The target is a bacterial CENP-V/GFA domain-containing protein.

Target sequence: MSEIQGSCLCGSVNLSTAKINPHIAACHCNMCRKWGGGALLGVECNDDISFSGEENIAVYQSSQWAERGFCKQCGSHLFYRLKENNHYFIPAGIFDQSEDLLFDLQVFIEEKPEYYSFANQTKNLTGEELLAQFSSDRSQ

Starting minibinder sequence: GEKEKLQAEILELIAKMLRLTDRLLIKAGLEELARRHSFFFVMPGMAGHFDAKFITRIYKEVMSNVKDKVSKEDLKEYEKVYKRLIELMKKQ

Structure prediction before any mutation:
Amino acid sequence: MSEIQGSCLCGSVNLSTAKINPHIAACHCNMCRKWGGGALLGVECNDDISFSGEENIAVYQSSQWAERGFCKQCGSHLFYRLKENNHYFIPAGIFDQSEDLLFDLQVFIEEKPEYYSFANQTKNLTGEELLAQFSSDRSQ
Amino acid sequence: GEKEKLQAEILELIAKMLRLTDRLLIKAGLEELARRHSFFFVMPGMAGHFDAKFITRIYKEVMSNVKDKVSKEDLKEYEKVYKRLIELMKKQ
């Protein structure tokens, strides 16, 4: 079984992909918490994702480079997408199968409210620390 | 108004810089770094952190990786976008 499948709550939108990054990241940013009521626990997918029922997808243009999709029938949040390269951040709960997924990363931890914590052992990064991963010359 | 026009130009330049960043890294044969860069920007919280410090960090990292691997014309285009973006951000 190499194909991974998922759907919105009502079944009007389905998706499949042959490949996902198996690592779940929680994004604690203000926009994600306003969107879904808590951290967005998502997986990265690339451009090989396929949707069916696309007429039932509504899109919010969240910036010039990104959009958020949801099912207009049931409201299920389906994706955050970079428009330039079809790079997706998809709520992990959309997928039917979870046995190979590992929650090991939290990002924008400085924006996490005090009222929750995850018990998982994760790497916790601020936005600045996530930025530092691109630096070739880091001051230690 | 004036404020709205400045913000719109800043957002347009950010989008252009991101497109150029991806293109330069791929041209330099750094496809895995381009993918990691896209992963970083697909994290939704990054949209709120596009300030001059962040933009400068991106510019420096990309230049250090591509400067001897892509054409001088491509480097000049990227630098022009970066400099214009920083100039506008100082006006905010």

All structures and effects on binding described here are inferred by computation, not measured.

Step 1 applies p.Ile58Pro to the starting binder, which is the initial template, and is disfavored by the calculation. Binder Ile58, in helix 3, has no consistent contact with the target, and the variant cannot be placed reliably. Proline lacks the backbone NH that a helix uses for hydrogen bonding, so the cost may come from a disturbed fold. The mutation is dropped.

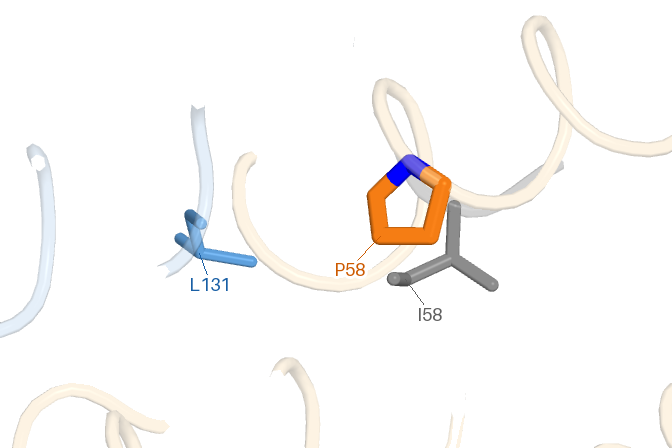
p.Ile58Pro near target Leu131, with the variant laid onto the template's pose, the old side chain in gray, the new one in orange and the target in blue. The close-ups each come from a single predicted structure, whose polar contacts are dashed; the text goes by what most predictions agree on, which may be fewer bonds.

Step 2, p.Arg19Asn, makes no appreciable difference. In the template, Arg19 of helix 1 lies against target Glu84 and forms a salt bridge with it. A short, neutral asparagine cannot supply that charge pair, but the variant's placement is uncertain, so what it does instead is unknown. The template keeps Arg19.

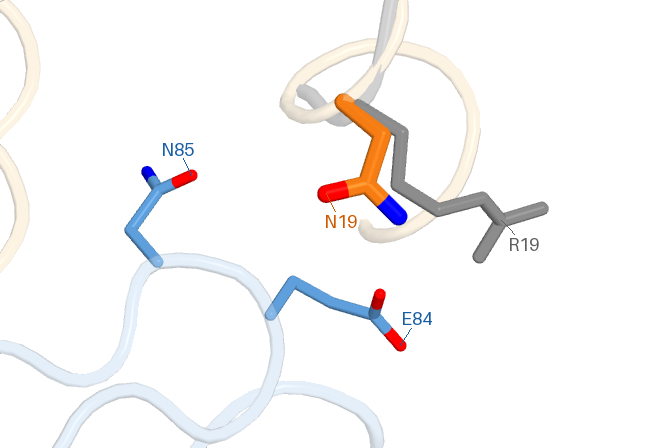
p.Arg19Asn beside target Glu84 and Asn85.

In step 3, p.Val42Met comes out level with the template. Binder Val42, in helix 2, rests against target Leu82, His87 and Tyr88, and the longer methionine also reaches target Glu44, Tyr80 and Phe89. Elsewhere, binder Phe40 trades target Leu131 for Gln133, and binder Arg57 loses its salt bridge to target Glu128. Gains and losses may cancel, and valine stays.

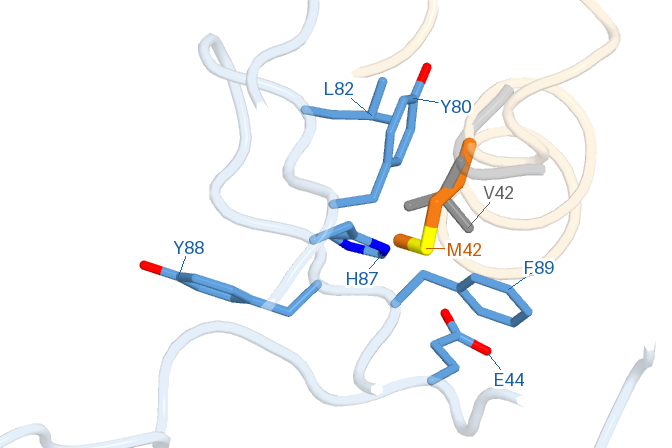
p.Val42Met among target Glu44, Tyr80, Leu82, His87, Tyr88 and Phe89.

Step 4 combines p.His49Leu + p.Phe54Trp, and the calculation is indifferent. The binder's loop residue His49 touches target Phe108, while its Phe54, in helix 3, meets target Leu131. The mutations make the first side chain nonpolar and the second larger, but without a dependable model of the complex their contacts cannot be read. Neither is kept.

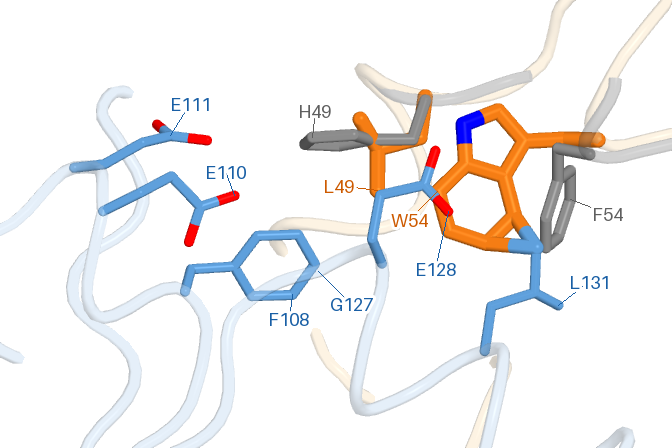
p.His49Leu + p.Phe54Trp with target Phe108, Glu111, Glu128 and Leu131.

The pair in step 5, p.Ala15Leu + p.Ala47Tyr, is disfavored. Binder Ala15 in helix 1 only grazes target Gln64, and binder Ala47 in helix 2 just reaches target Met31 and Trp65. One or both sites may lack room for a large side chain, although the variant has no reliable placement and the two effects cannot be separated. Both alanines remain.

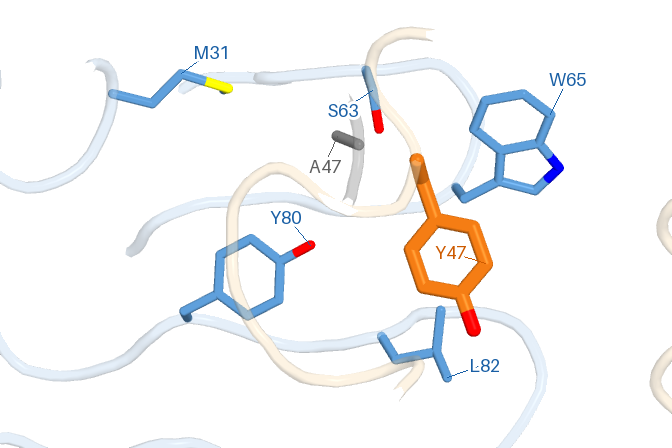
p.Ala47Tyr near target Met31, Ser63, Trp65, Tyr80 and Leu82.

With p.Val42Ile, step 6 leaves the prediction about where it was. Isoleucine is a slightly larger version of the branched, nonpolar valine that faces target Leu82, His87 and Tyr88. That likeness could explain the tie, though the modelled complex is too uncertain to confirm it. The template is unchanged.

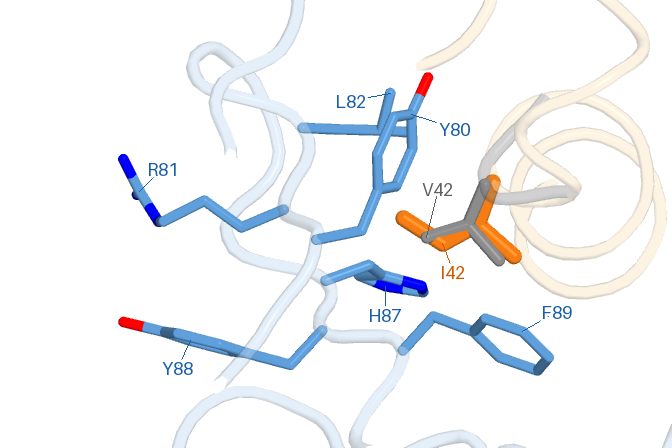
p.Val42Ile with target Tyr80, Leu82, His87, Tyr88 and Phe89.

Step 7, p.Lys53Asp, is neither favored nor disfavored. Neither side chain at this helix 3 position holds a persistent contact with the target, which may be why reversing the charge matters so little. Small rearrangements elsewhere, such as binder Phe41 meeting target Phe134, bring no net benefit. The binder retains Lys53.

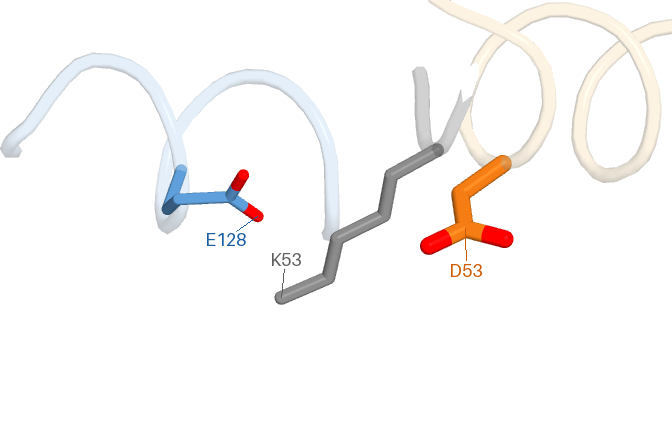
p.Lys53Asp and target Glu128.

Step 8 introduces p.Arg19Asp and ties with the template. The salt bridge to target Glu84 gives way to a close approach of like charges, while binder Ser38 gains a hydrogen bond to target His87. Since neither asparagine nor aspartate carries a clear penalty here, the salt bridge probably adds little to predicted affinity. Arginine stays in place.

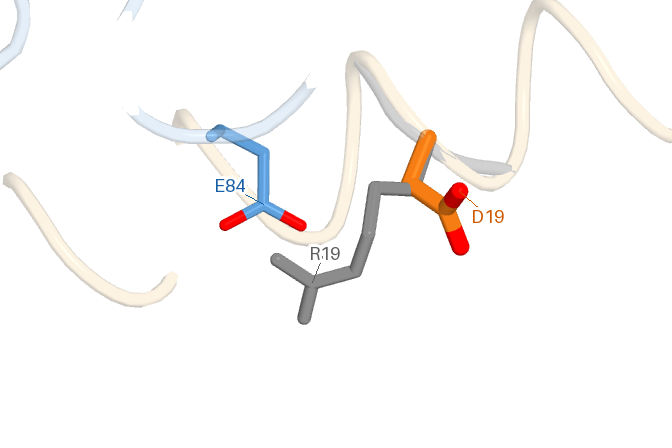
p.Arg19Asp next to target Glu84, with the old binder laid onto the new pose.

For p.Glu12Ser, in step 9, the calculation shows no preference. Binder Glu12 in helix 1 only brushes target Gln64, whereas serine forms a backbone hydrogen bond with that residue. Such a bond may be worth little where water can make an equivalent one. The mutation is not carried forward.

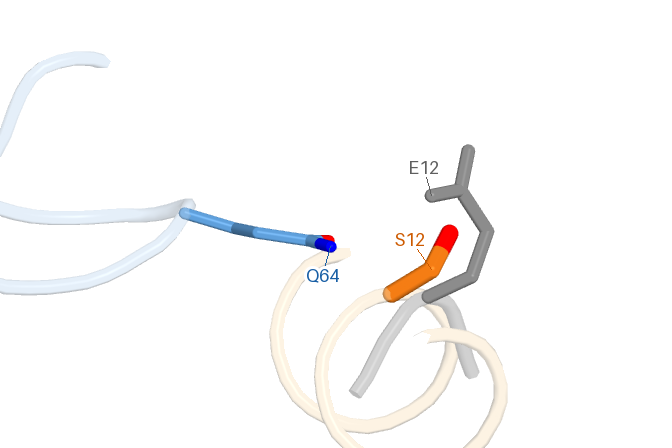
p.Glu12Ser beside target Gln64.

Step 10, p.Val42Tyr, has a neutral outcome. Tyrosine keeps the contact with target Leu82 and adds a backbone hydrogen bond with target Tyr80, but gives up target His87 and Tyr88. Binder Pro44 also parts from target Phe89, and binder His49 from target Phe108. The ring seems to be accommodated through an exchange of contacts, and the template keeps valine.

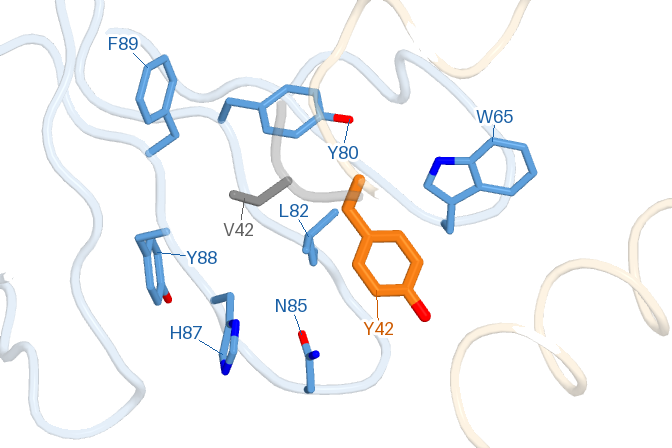
p.Val42Tyr among target Trp65, Tyr80, Leu82, His87, Tyr88 and Phe89.

In step 11, p.His49Tyr + p.Phe54Ile fares about as well as the template. Binder Tyr49 preserves the loop's contact with target Phe108 and extends to target Gly127, while binder Ile54 covers target Leu131 as phenylalanine did. Much the same surface is engaged, which fits the tie. Neither mutation is adopted.

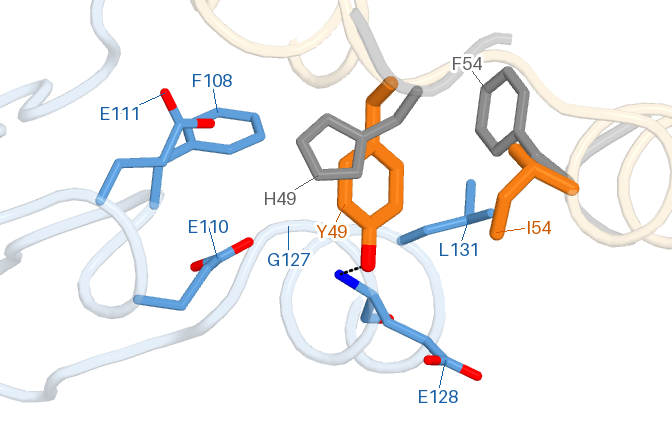
p.His49Tyr + p.Phe54Ile with target Phe108, Gly127, Glu128 and Leu131.

Step 12 makes p.Val42His, which the calculation disfavors. No trustworthy arrangement emerges to show what becomes of valine's contacts with target Leu82, His87 and Tyr88. Size alone is an unlikely cause, because methionine, isoleucine and tyrosine are all tolerated. More plausibly, the polar imidazole offers too little hydrophobic surface for this patch. Valine is retained.

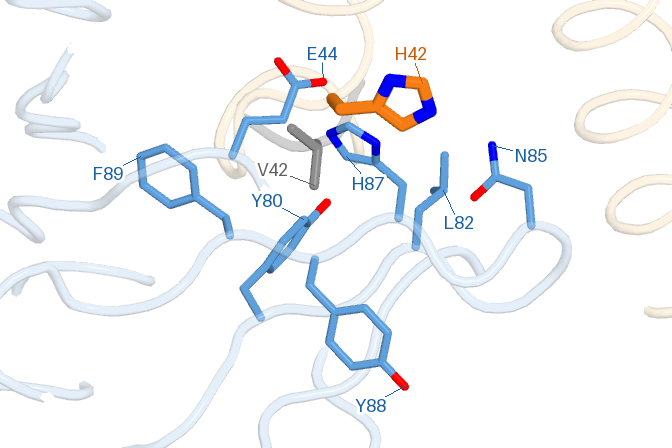
p.Val42His near target Glu44, Tyr80, Leu82, His87, Tyr88 and Phe89.

Step 13, p.Leu11Tyr, produces no clear change. Binder Leu11 in helix 1 lies against target Gln64 and Trp65. An aromatic ring could in principle stack on the tryptophan, but the variant's position is too poorly defined to tell. The template stands.

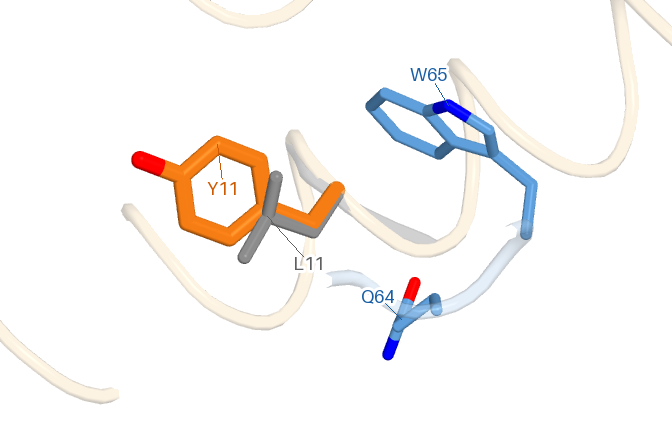
p.Leu11Tyr by target Gln64 and Trp65, with the variant laid onto the template's pose.

Step 14, p.Leu11Asp, is strongly favored by the calculation. Aspartate keeps leucine's contact with target Gln64 but not with target Trp65, which binder Ala15 now touches. Binder Phe40 moves from target Leu131 to Gln133, and the salt bridge from binder Arg57 to target Glu128 disappears. A short, charged side chain may suit this spot better than bulky leucine or tyrosine, but the contacts do not account for so large a gain. This variant becomes the template.

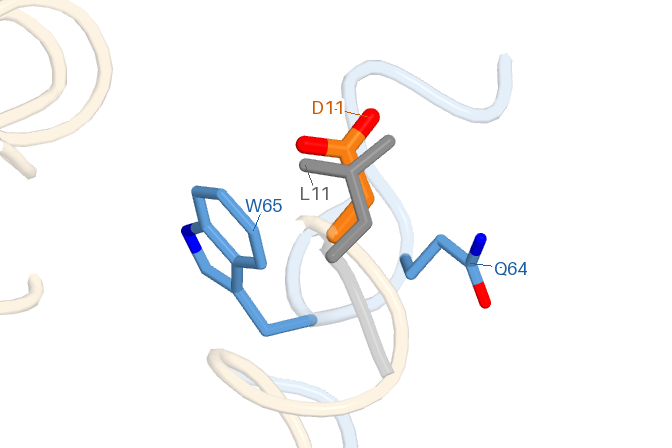
p.Leu11Asp by target Gln64 and Trp65.

In step 15, p.Pro44Phe is favored over the new template. Binder Pro44, in helix 2, sits against target Cys27, Cys32, Tyr80 and Phe89. With phenylalanine the binder shifts, and the ring occupies a different patch, made of target Phe108, Gly127, Leu130 and Leu131. Binder Met46 leaves target Phe108 and takes over the site by the two cysteines, while binder Val42 exchanges target Tyr88 for Tyr80. The benefit probably comes from filling both hydrophobic sites, and removing a helical proline may also help. Phe44 joins Asp11 in the template.

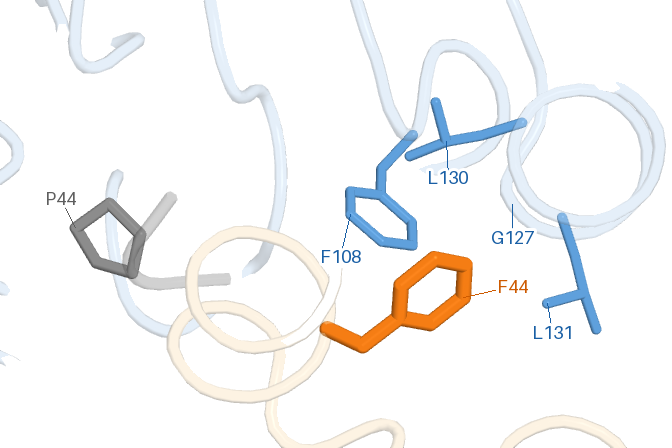
p.Pro44Phe with target Phe108, Gly127, Leu130 and Leu131, the old binder laid onto the new pose.

Step 16 brings in p.Met46Tyr, and the calculation strongly disfavors it. Binder Met46, in helix 2, now nestles among target Cys27, Cys32, Leu40, Tyr80 and Phe89, with backbone hydrogen bonds to target Arg68 and Tyr80. Tyrosine loses target Cys27, but reaches target Trp35 and Arg68 and makes another hydrogen bond to the latter. The added contacts do not rescue it, which suggests that the pocket suits a flexible, nonpolar chain better than a rigid ring with a hydroxyl. Methionine stays.

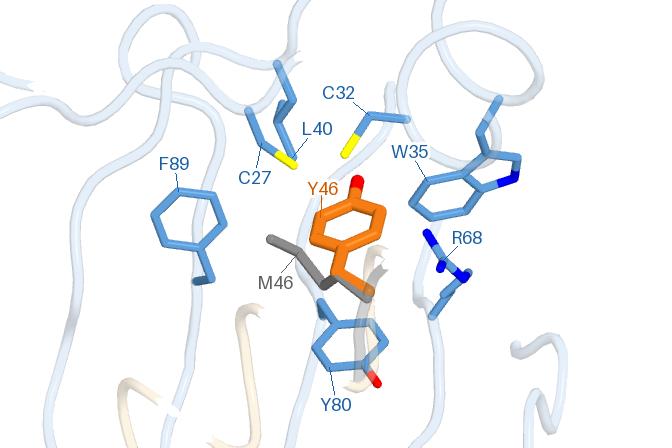
p.Met46Tyr among target Cys27, Cys32, Trp35, Leu40, Arg68, Tyr80 and Phe89.

The mutation in step 17, p.Phe44Met, is disfavored. Where binder Phe44 spans target Phe108, Gly127, Leu130 and Leu131, methionine holds on to Phe108 alone. This patch appears to need the broad face of a ring, so hydrophobic character by itself is probably not enough. The template keeps phenylalanine.

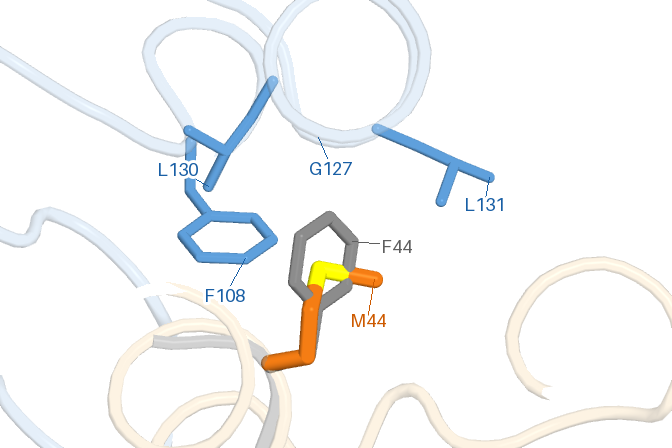
p.Phe44Met with target Phe108, Gly127, Leu130 and Leu131.

Step 18 applies p.Glu61Ser, a change the calculation favors. Binder Glu61 in helix 3 leans on target Phe134 and Ser135, whereas serine only skims Phe134. Binder Ser38 also gains a hydrogen bond to target His87, although the same bond accompanied a tie in step 8. The likelier benefit is that a carboxylate no longer has to shed water beside a hydrophobic ring. Ser61 is carried forward.

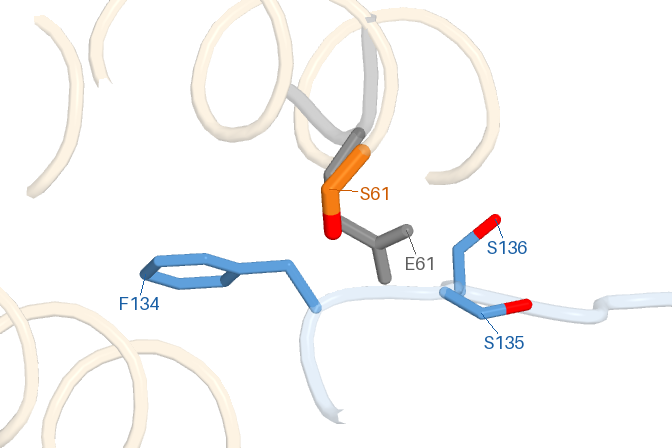
p.Glu61Ser near target Phe134, Ser135 and Ser136.

In step 19, p.Leu18Ile + p.Phe50Val is favored. Binder Leu18 in helix 1 touches target Leu82 and Glu84 in the current template, and isoleucine adds target Trp65. In the binder's loop, Val50 meets that same tryptophan as phenylalanine did. Binder Asp11 gains a hydrogen bond to target Trp65 and binder Arg35 a salt bridge to target Glu44, while target His87 loses its hydrogen bond with binder Ser38 and its contact with binder Val42. A better fit around the tryptophan is a reasonable reading, but neither mutation can be credited alone. Both are kept.

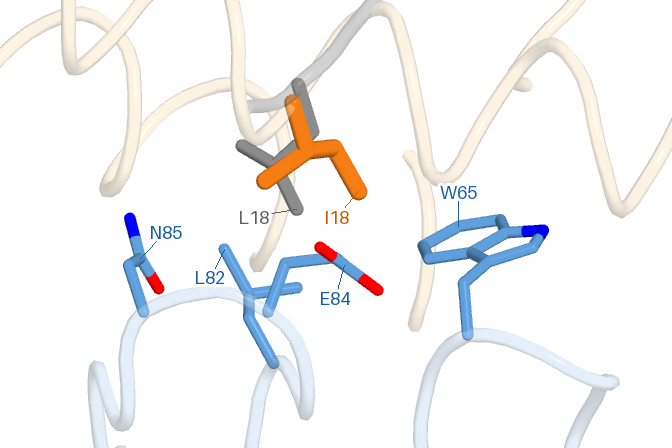
p.Leu18Ile with target Trp65, Leu82, Glu84 and Asn85.

The best design of the series carries p.Leu11Asp + p.Leu18Ile + p.Pro44Phe + p.Phe50Val + p.Glu61Ser. It is strongly favored over the starting binder, and its interface is modelled with confidence.

Final sequence: GEKEKLQAEIDELIAKMIRLTDRLLIKAGLEELARRHSFFFVMFGMAGHVDAKFITRIYKSVMSNVKDKVSKEDLKEYEKVYKRLIELMKKQ

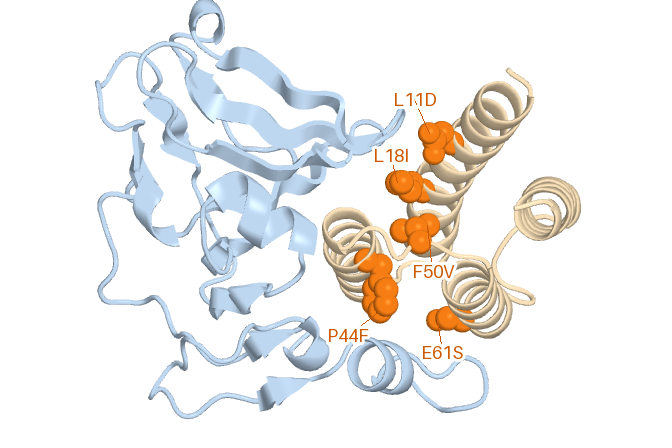
The whole final complex, with the target in pale blue, the binder in pale orange and the side chains that differ from the start as orange spheres.

Against this target, the predictions favor a hydrophobic center on binder helix 2, with each side chain matched to the shape of its site. Binder position 44 does best with a phenylalanine ring across target Phe108, Leu130 and Leu131, and binder position 46 with a flexible methionine in the pocket lined by target Cys27, Cys32, Leu40, Tyr80 and Phe89. Binder position 42, facing target Leu82, accepts several largely hydrophobic residues in the starting design, though none improves on valine. Binder Phe39, Phe40, Phe41 and Met43 extend this surface in the model, but their individual contributions are untested.

Around that center, the calculation prefers aspartate at binder position 11, beside target Gln64 and Trp65, and the branched pair of binder Ile18 and Val50 against the same tryptophan. Near target Phe134, it prefers a small, neutral serine to glutamate at binder position 61. The salt bridge from binder Arg19 to target Glu84 appears dispensable, at least in the starting design. The changes to avoid in the binder are tyrosine at 46 above all, then proline or methionine at 44, histidine at 42, proline at 58 in helix 3, and the joint enlargement of Ala15 and Ala47 to leucine and tyrosine. Extra contacts alone do not reliably raise predicted affinity, which seems to depend more on how well a side chain's shape and polarity suit its site.